# Mutating a nanobody against a BolA family protein

The target was a BolA protein family transcriptional regulator from Gammaproteobacteria.

Target sequence: MTKDQIRDLIQAGLPNAQVDVRGDDGQHFEAVVICPDFAGKMPIAQHRMVYATLGDKMGRDIHALQLTTRAAP

Starting nanobody, numbered sequentially along its chain: QVQLVESGGGLVQAGGSLRLSCAASGFTLSTGIVAWYRQAPGKEREWVAAINSKNGSTRYADSVKGRFTISRDNAKNTVYLQMNSLKPEDTAVYYCNVERITPSLEVEEYWGQGTQVTVSA

Folding the sequences together gives this model.
């Protein structure tokens, strides 16, 4: 998968989020996700919400994804 | 140099309207989430409204839904808060806040200095 495909999947699943993804090698990706829906949630719950947008692709088509999440109003 | 400048505050009677502006310089608002907060005397700062500048999605606190509208003008690098049906309870200093992701995947946060809104009974 490409960084743009990953960004678009996250954005589609979290419409209120600001999402950016880096990963020019197509193997090691970094994503930053700022989303109001993260408010009041622990970091592990925030990360789960991001992983849910990627479904089966996480672990099959996406080998390494480093997440940074931040709540925003 | 990055700056956020709020304007449009003032004194208004209950039931009146004001439009606040948040103008950015030194960066582009269309790449971030812009939020309005307010702080009344003796109270903690509370969130009011937010807009995702990229896709135009908006969110509101329950206390302002149906009365306040957040909008953007990307050409002017400005976000607005239209406040209608104002109540004395809306009296506060209103702050603009921006969170954005930089090209290096860092999260930056900026605050303005605030604009006073006073709603008289």
């Amino acid at each position: 998968m490409t960084k743009d495909q990953i960004r678009d999947l996250i954005q589609a699943g979290l419409p209120n989020a600001q999402v950016d993804v880096r990963g020019d090698d197509g193997q090691h990706f970094e994503a930053v996700v700022i989303c109001p829906d993260f408010a009041g949630k622990m970091p592990i719950a925030q990360h789960r919400m991001v992983y849910a947008t990627l479904g089966d692709k996480m672990g099959r088509d996406i080998h390494a994804l480093q997440l940074t999440t931040r709540a925003a109003p | 140099q990055v700056q956020l400048v709020e304007s449009g505050g003032g004194l208004v009677q209950a039931g009146g309207s004001l439009r606040l502006s948040c103008a950015a310089s030194g960066f582009t608002l269309s790449t971030g989430i812009v939020a309005w907060y307010r702080q009344a005397p003796g109270k903690e700062r509370e969130w009011v409204a937010a807009i995702n500048s990229k896709n135009g999605s908006t969110r509101y606190a329950d206390s302002v839904k149906g009365r306040f509208t957040i909008s953007r003008d990307n050409a002017k690098n400005t976000v607005y808060l239209q406040m209608n049906s104002l109540k004395p309870e809306d009296t506060a200093v209103y702050y603009c806040n921006v969170e954005r992701i930089t090209p290096s995947l860092e999260v930056e946060e900026y605050w303005g200095q605030g604009t006073q809104v006073t709603v008289s009974a």

Every structure and effect described here was computed with a predictive model rather than measured.

## Trial 1: A50V/R59M

Predicted binding dropped with A50V/R59M. In the binder's CDR2, A50 had grazed target P73, and R59 had rested against target P36. The mutations added bulk at one position and removed a positive charge at the other. The mutant could not be placed reliably on the target, and neither change could be blamed alone. The starting design remained the parent, the best design so far and the basis for the next trial.

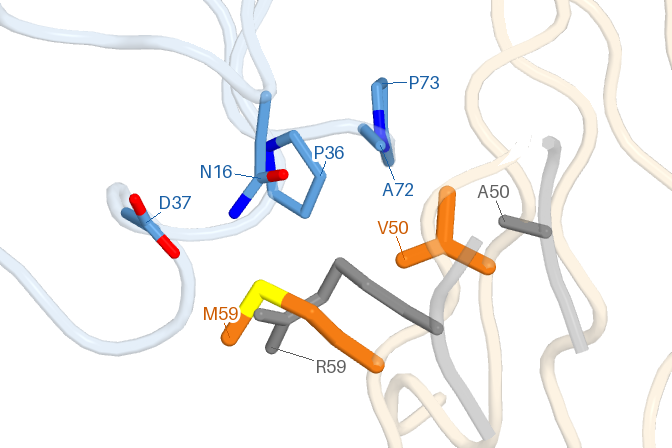
A50V/R59M near target P36 and P73, with old side chains in gray, new ones in orange and target residues in blue. Only one of the repeated predictions is pictured each time, with dashes for its possible hydrogen bonds; only those that persist from model to model count as bonds in the text.

## Trial 2: R59L

The binder carrying R59L was predicted to underperform the parent. Leucine might in principle have replaced arginine's contact with target P36, but no dependable binding arrangement emerged. This suggested that a hydrocarbon surface was not enough, and that arginine's reach or charged tip mattered.

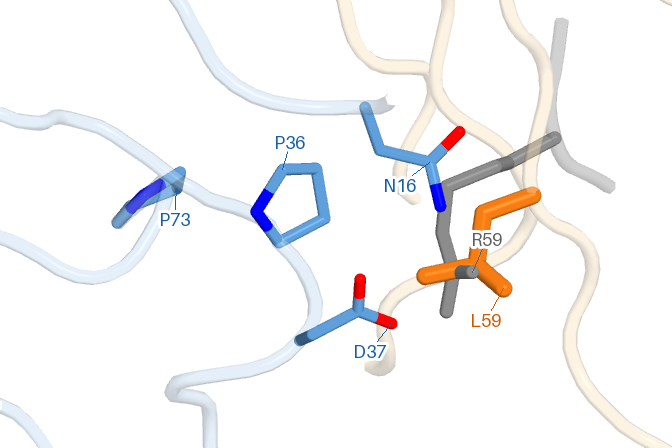
R59L beside target N16, P36, D37 and P73.

## Trial 3: E99Q

E99Q left the nanobody a much stronger binder in the prediction. In CDR3, E99 had formed a salt bridge with target R70, whereas Q99 only brushed target I34 and R70 through P73. Elsewhere, binder G32 replaced T31 in making a backbone hydrogen bond to target Q18, and binder N52 gained a hydrogen bond and packing with the same residue.

Burying a charge costs favorable interactions with water, and a salt bridge does not always repay that cost. Neutral glutamine may therefore have let the binder settle more easily. E99Q was carried forward.

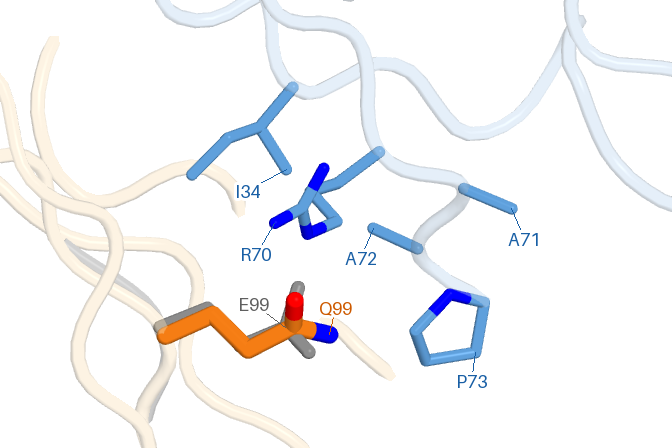
E99Q with target I34 and R70 through P73.

## Trial 4: N55E

With N55E, the design ranked far below the parent in predicted binding. N55 in CDR2 had hydrogen-bonded to the backbone of target P15, but E55 merely grazed target Q11. The contacts of binder G32 and N52 with target Q18 also vanished. Asparagine can donate a hydrogen bond to a backbone carbonyl and charged glutamate cannot, so the mutation probably removed an anchor for the surrounding loops.

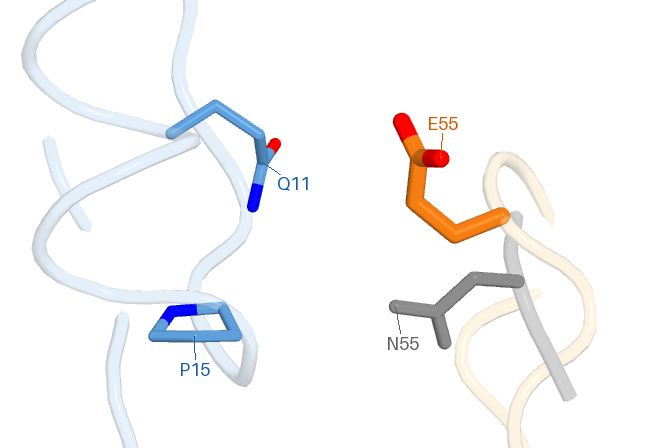
N55E near target Q11 and P15.

## Trial 5: R100N

Modelled binding fell sharply with R100N. In CDR3, R100 had made only glancing contact with target I34, yet the mutant had no reliable placement. So small a contact did not explain the loss, although arginine may have helped to shape its own loop.

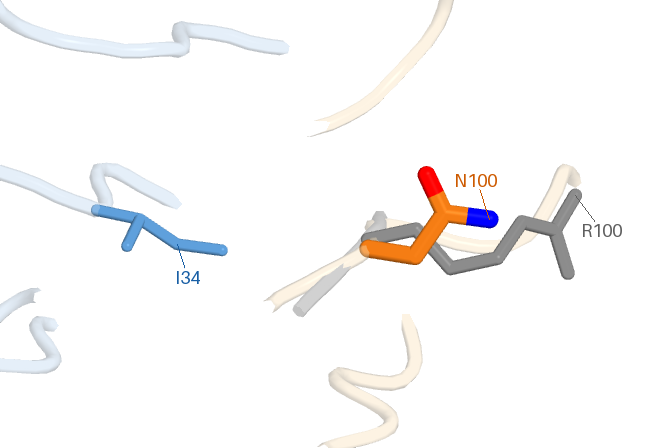
R100N beside target I34.

## Trial 6: I101V

The I101V mutant was predicted to bind less well than the parent. I101 in CDR3 had lain across target strand residues Q18, V19, D20, V32 and I34. Valine, one carbon smaller, no longer packed against Q18 or V19, and binder N52 also lost its hold on target Q18.

Binder K54 gained packing with target Q18 and a salt bridge to target D20, while binder R59 met target N16. These gains apparently did not replace the fuller coverage given by isoleucine.

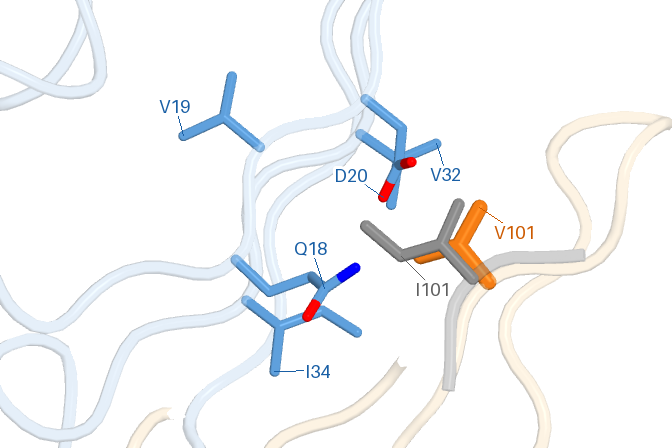
I101V against target Q18, V19, D20, V32 and I34.

## Trial 7: G32Q/R59I

G32Q/R59I made the nanobody a far weaker predicted binder. In the parent, the backbone of G32 in CDR1 bonded to target Q18, while binder R59 lay against target P36 and hydrogen-bonded to the backbone of target P73. The mutant's position on the target was uncertain. Glutamine may have crowded CDR1, and isoleucine's side chain cannot form a hydrogen bond, but their effects could not be separated.

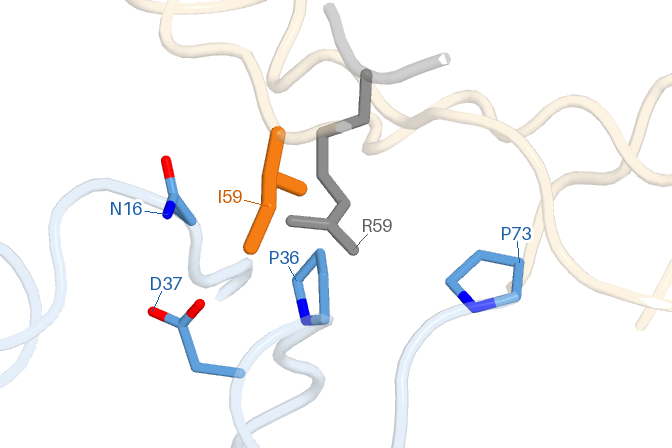
R59I near target N16, P36, D37 and P73.

## Trial 8: K54G/L105F

With K54G/L105F, the design ranked alongside the parent in computed binding. In CDR2, K54 had skimmed target Q11 and Q18, and glycine kept only the light touch on Q18. In CDR3, F105 retained leucine's packing against target D20, R22, E30 and V32 and extended it to V21. The ring evidently fitted, but the mutations could have been individually neutral or could have offset each other. The parent was retained.

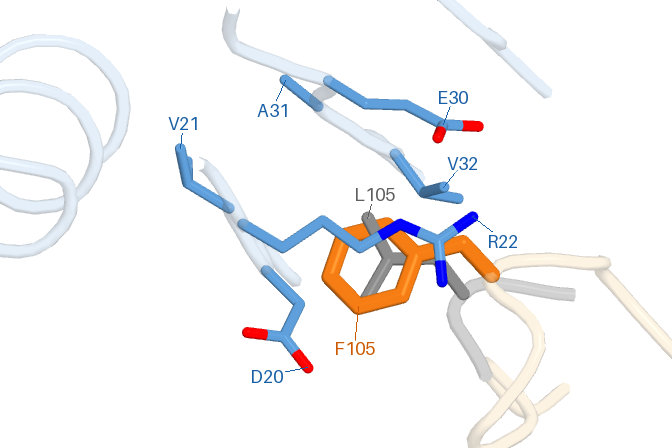
L105F among target D20, V21, R22, E30 and V32.

## Trial 9: T31S/L105W

Predicted binding dropped steeply with T31S/L105W. T31 in CDR1 had only brushed target Q18, whereas binder L105 had covered target D20, R22, E30 and V32. No trustworthy complex was obtained. Tryptophan may have been too large for a site that accommodated leucine and phenylalanine, although a contribution from T31S could not be excluded.

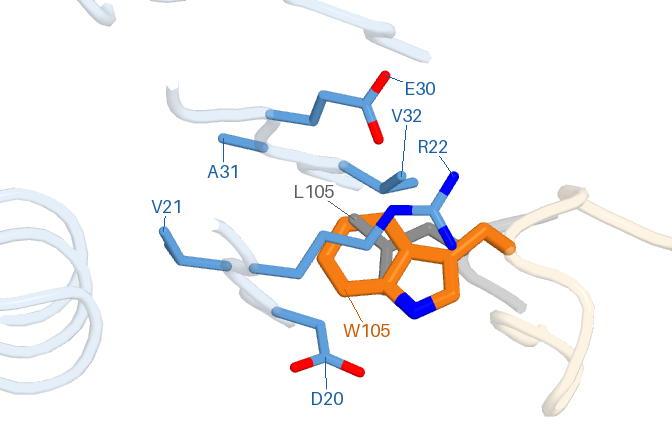
L105W among target D20, V21, R22, E30 and V32.

## Trial 10: R100K

The binder bearing R100K fell short of the parent in modelled binding. Lysine exchanged arginine's faint contact with target I34 for one with target Q18, and binder N52 lost its hydrogen bond and packing with Q18. Since asparagine had fared much worse than the same parent, length or positive charge may have supplied part of what this position needed, with arginine supporting the interface indirectly.

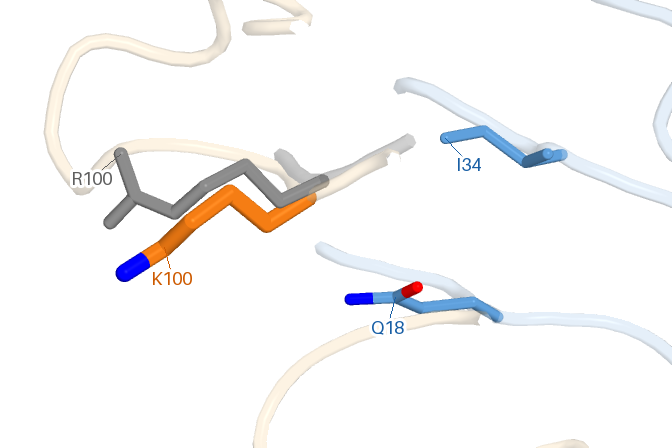
R100K near target Q18 and I34.

## Trial 11: R59D/S104G

R59D/S104G left a binder expected to be much weaker, with no well-defined position on the target. Aspartate shortened the side chain that had reached target P36 and P73 and reversed its charge. S104 in CDR3 had scarcely met target R22, but glycine could have loosened the loop. The result agreed with the earlier losses on replacing R59, without isolating that mutation as the cause.

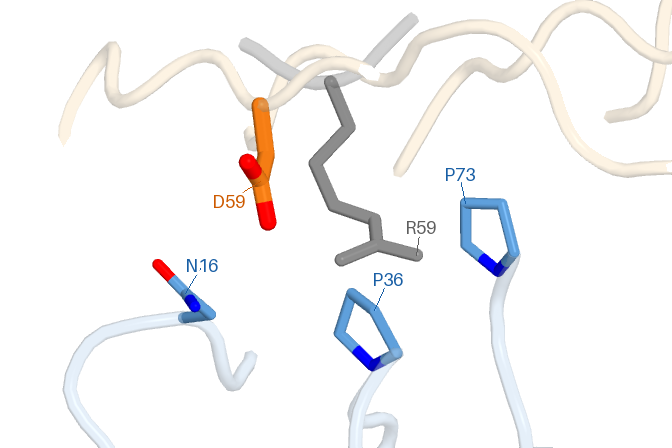
R59D beside target N16, P36 and P73.

## Trial 12: I33Q

With I33Q, the nanobody was predicted to rank below the parent. I33 in CDR1 had nestled against target Q18, I34 and A72. Glutamine traded that packing for a hydrogen bond to the backbone of target P73, and binder G32 and N52 lost their contacts with target Q18. A branched hydrophobic side chain seemed better suited to seating this part of the binder.

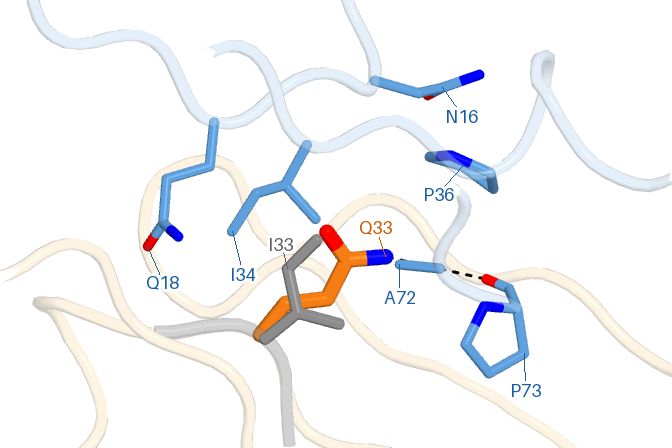
I33Q with target Q18, I34, A72 and P73.

## Trial 13: S57Y

Computed binding rose greatly with S57Y. In CDR2, serine had hardly reached target N16, whereas tyrosine packed against both P15 and N16 of that target loop. Binder S30 also gained a backbone hydrogen bond to target Q18. Aromatic rings pack well against proline, and tyrosine probably covered a surface that serine had left exposed. S57Y joined E99Q in the parent.

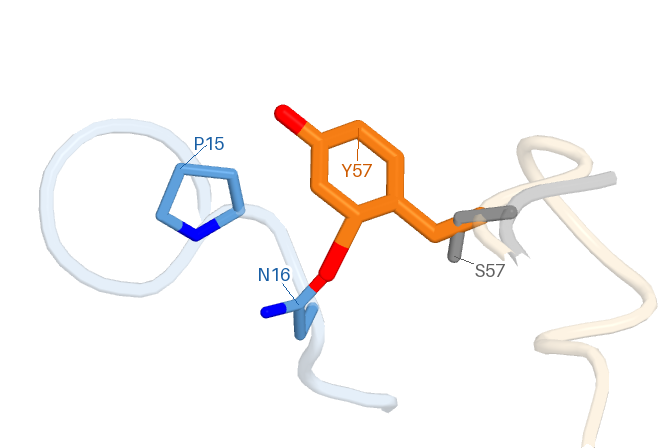
S57Y beside target P15 and N16.

## Trial 14: N52H/S104N

The N52H/S104N mutant trailed the new parent by a wide margin in predicted binding. N52 in CDR2 had hydrogen-bonded to the target backbone at N16 and A17, and had both bonded to and packed against target Q18. Histidine kept only the N16 bond and leaned against target P36. The bonds from binder S30 and G32 to target Q18 disappeared, as did the bond from binder Q99 to the backbone of target A71.

Binder position 104 grazed target R22 before and after. Disruption by the bulkier histidine was thus the likelier cause, though it was not tested alone.

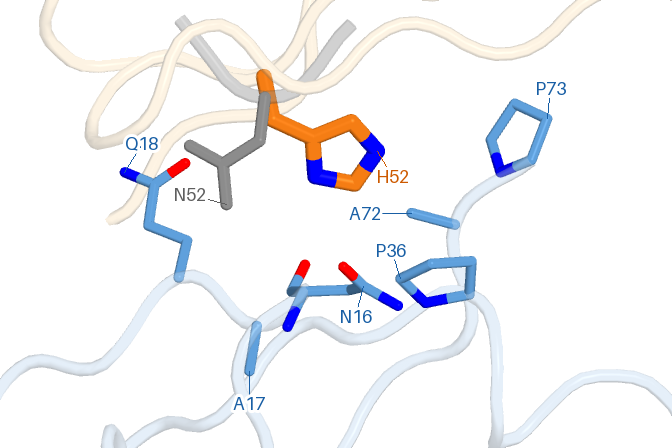
N52H near target N16, A17, Q18 and P36.

## Trial 15: G32S

G32S produced a far weaker binder in the model. Serine preserved glycine's backbone hydrogen bond to target Q18, but binder S30 lost its own. New packing of binder Y37 on target P73 and binder L105 on target D20 did not compensate. The contacts only partly explained so large a loss. Together with G32Q/R59I, it suggested that CDR1 needed glycine's small size or backbone freedom.

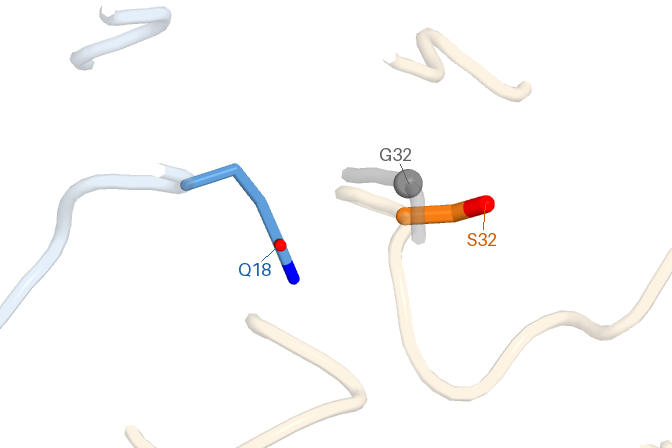
G32S beside target Q18.

## Trial 16: V107I

With V107I, the design stood about level with the parent in predicted binding. V107 in CDR3 had rested on target I34 and R70, and isoleucine reached target V32 as well. The added hydrophobic contact was apparently too little to matter alone, and the parent was unchanged.

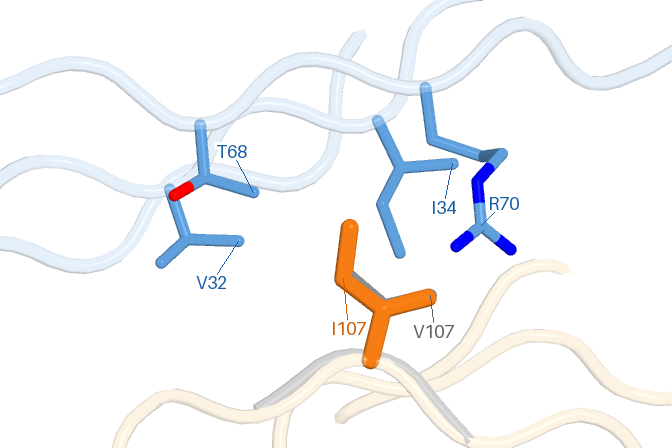
V107I with target V32, I34, T68 and R70.

## Trial 17: L105F/V107I

Predicted binding rose with L105F/V107I. In this parent, L105 packed against target R22, E30 and V32, and phenylalanine added target D20 and V21. Binder I107 again added target V32 to its contacts with I34 and R70.

Both larger side chains thus met at target V32, where they may have formed a more continuous hydrophobic surface. V107I alone had made no clear difference, but L105F was never tried by itself, so the gain could have come from phenylalanine or from the pair. Both mutations were kept.

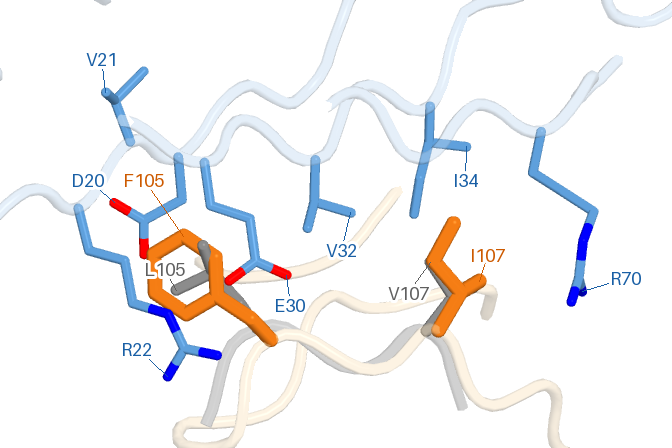
L105F/V107I against target D20, V21, R22, E30, V32, I34 and R70.

## The design with E99Q/S57Y/L105F/V107I

The best design carried E99Q/S57Y/L105F/V107I and was predicted to bind far better than the starting nanobody, with a confidently modelled interface.

Final sequence: QVQLVESGGGLVQAGGSLRLSCAASGFTLSTGIVAWYRQAPGKEREWVAAINSKNGYTRYADSVKGRFTISRDNAKNTVYLQMNSLKPEDTAVYYCNVQRITPSFEIEEYWGQGTQVTVSA

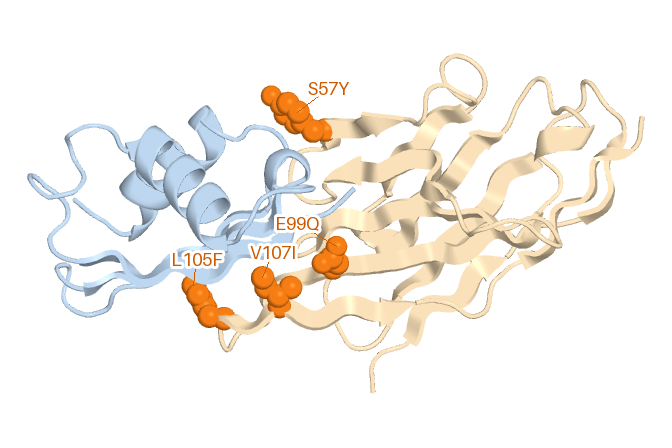
The final complex, with the target in pale blue, the binder in pale orange and the side chains changed by E99Q/S57Y/L105F/V107I as orange spheres.

## What the target wanted from a binder

Along target P15 to Q18, the predictions favored precise hydrogen bonding by the small amides of binder N52 and N55 and the backbones of S30 and G32, with aromatic Y57 against target P15 and N16. Both large gains brought new contacts with target Q18, and several losses removed contacts there.

Across the target strands around V32 and I34, they favored hydrophobic binder side chains: isoleucine at 33 and 101, and F105 together with I107. Near target R70, neutral Q99 was preferred to glutamate despite the lost salt bridge. Arginine was favored at binder position 59, where it reached target P36 and P73, and at 100, despite little direct contact.

The predictions argued against adding a side chain at binder position 32, making 33 polar, making 55 acidic, shortening 101 or replacing either arginine. Histidine at 52 and tryptophan at 105 also looked unfavorable, although each was seen only with another mutation.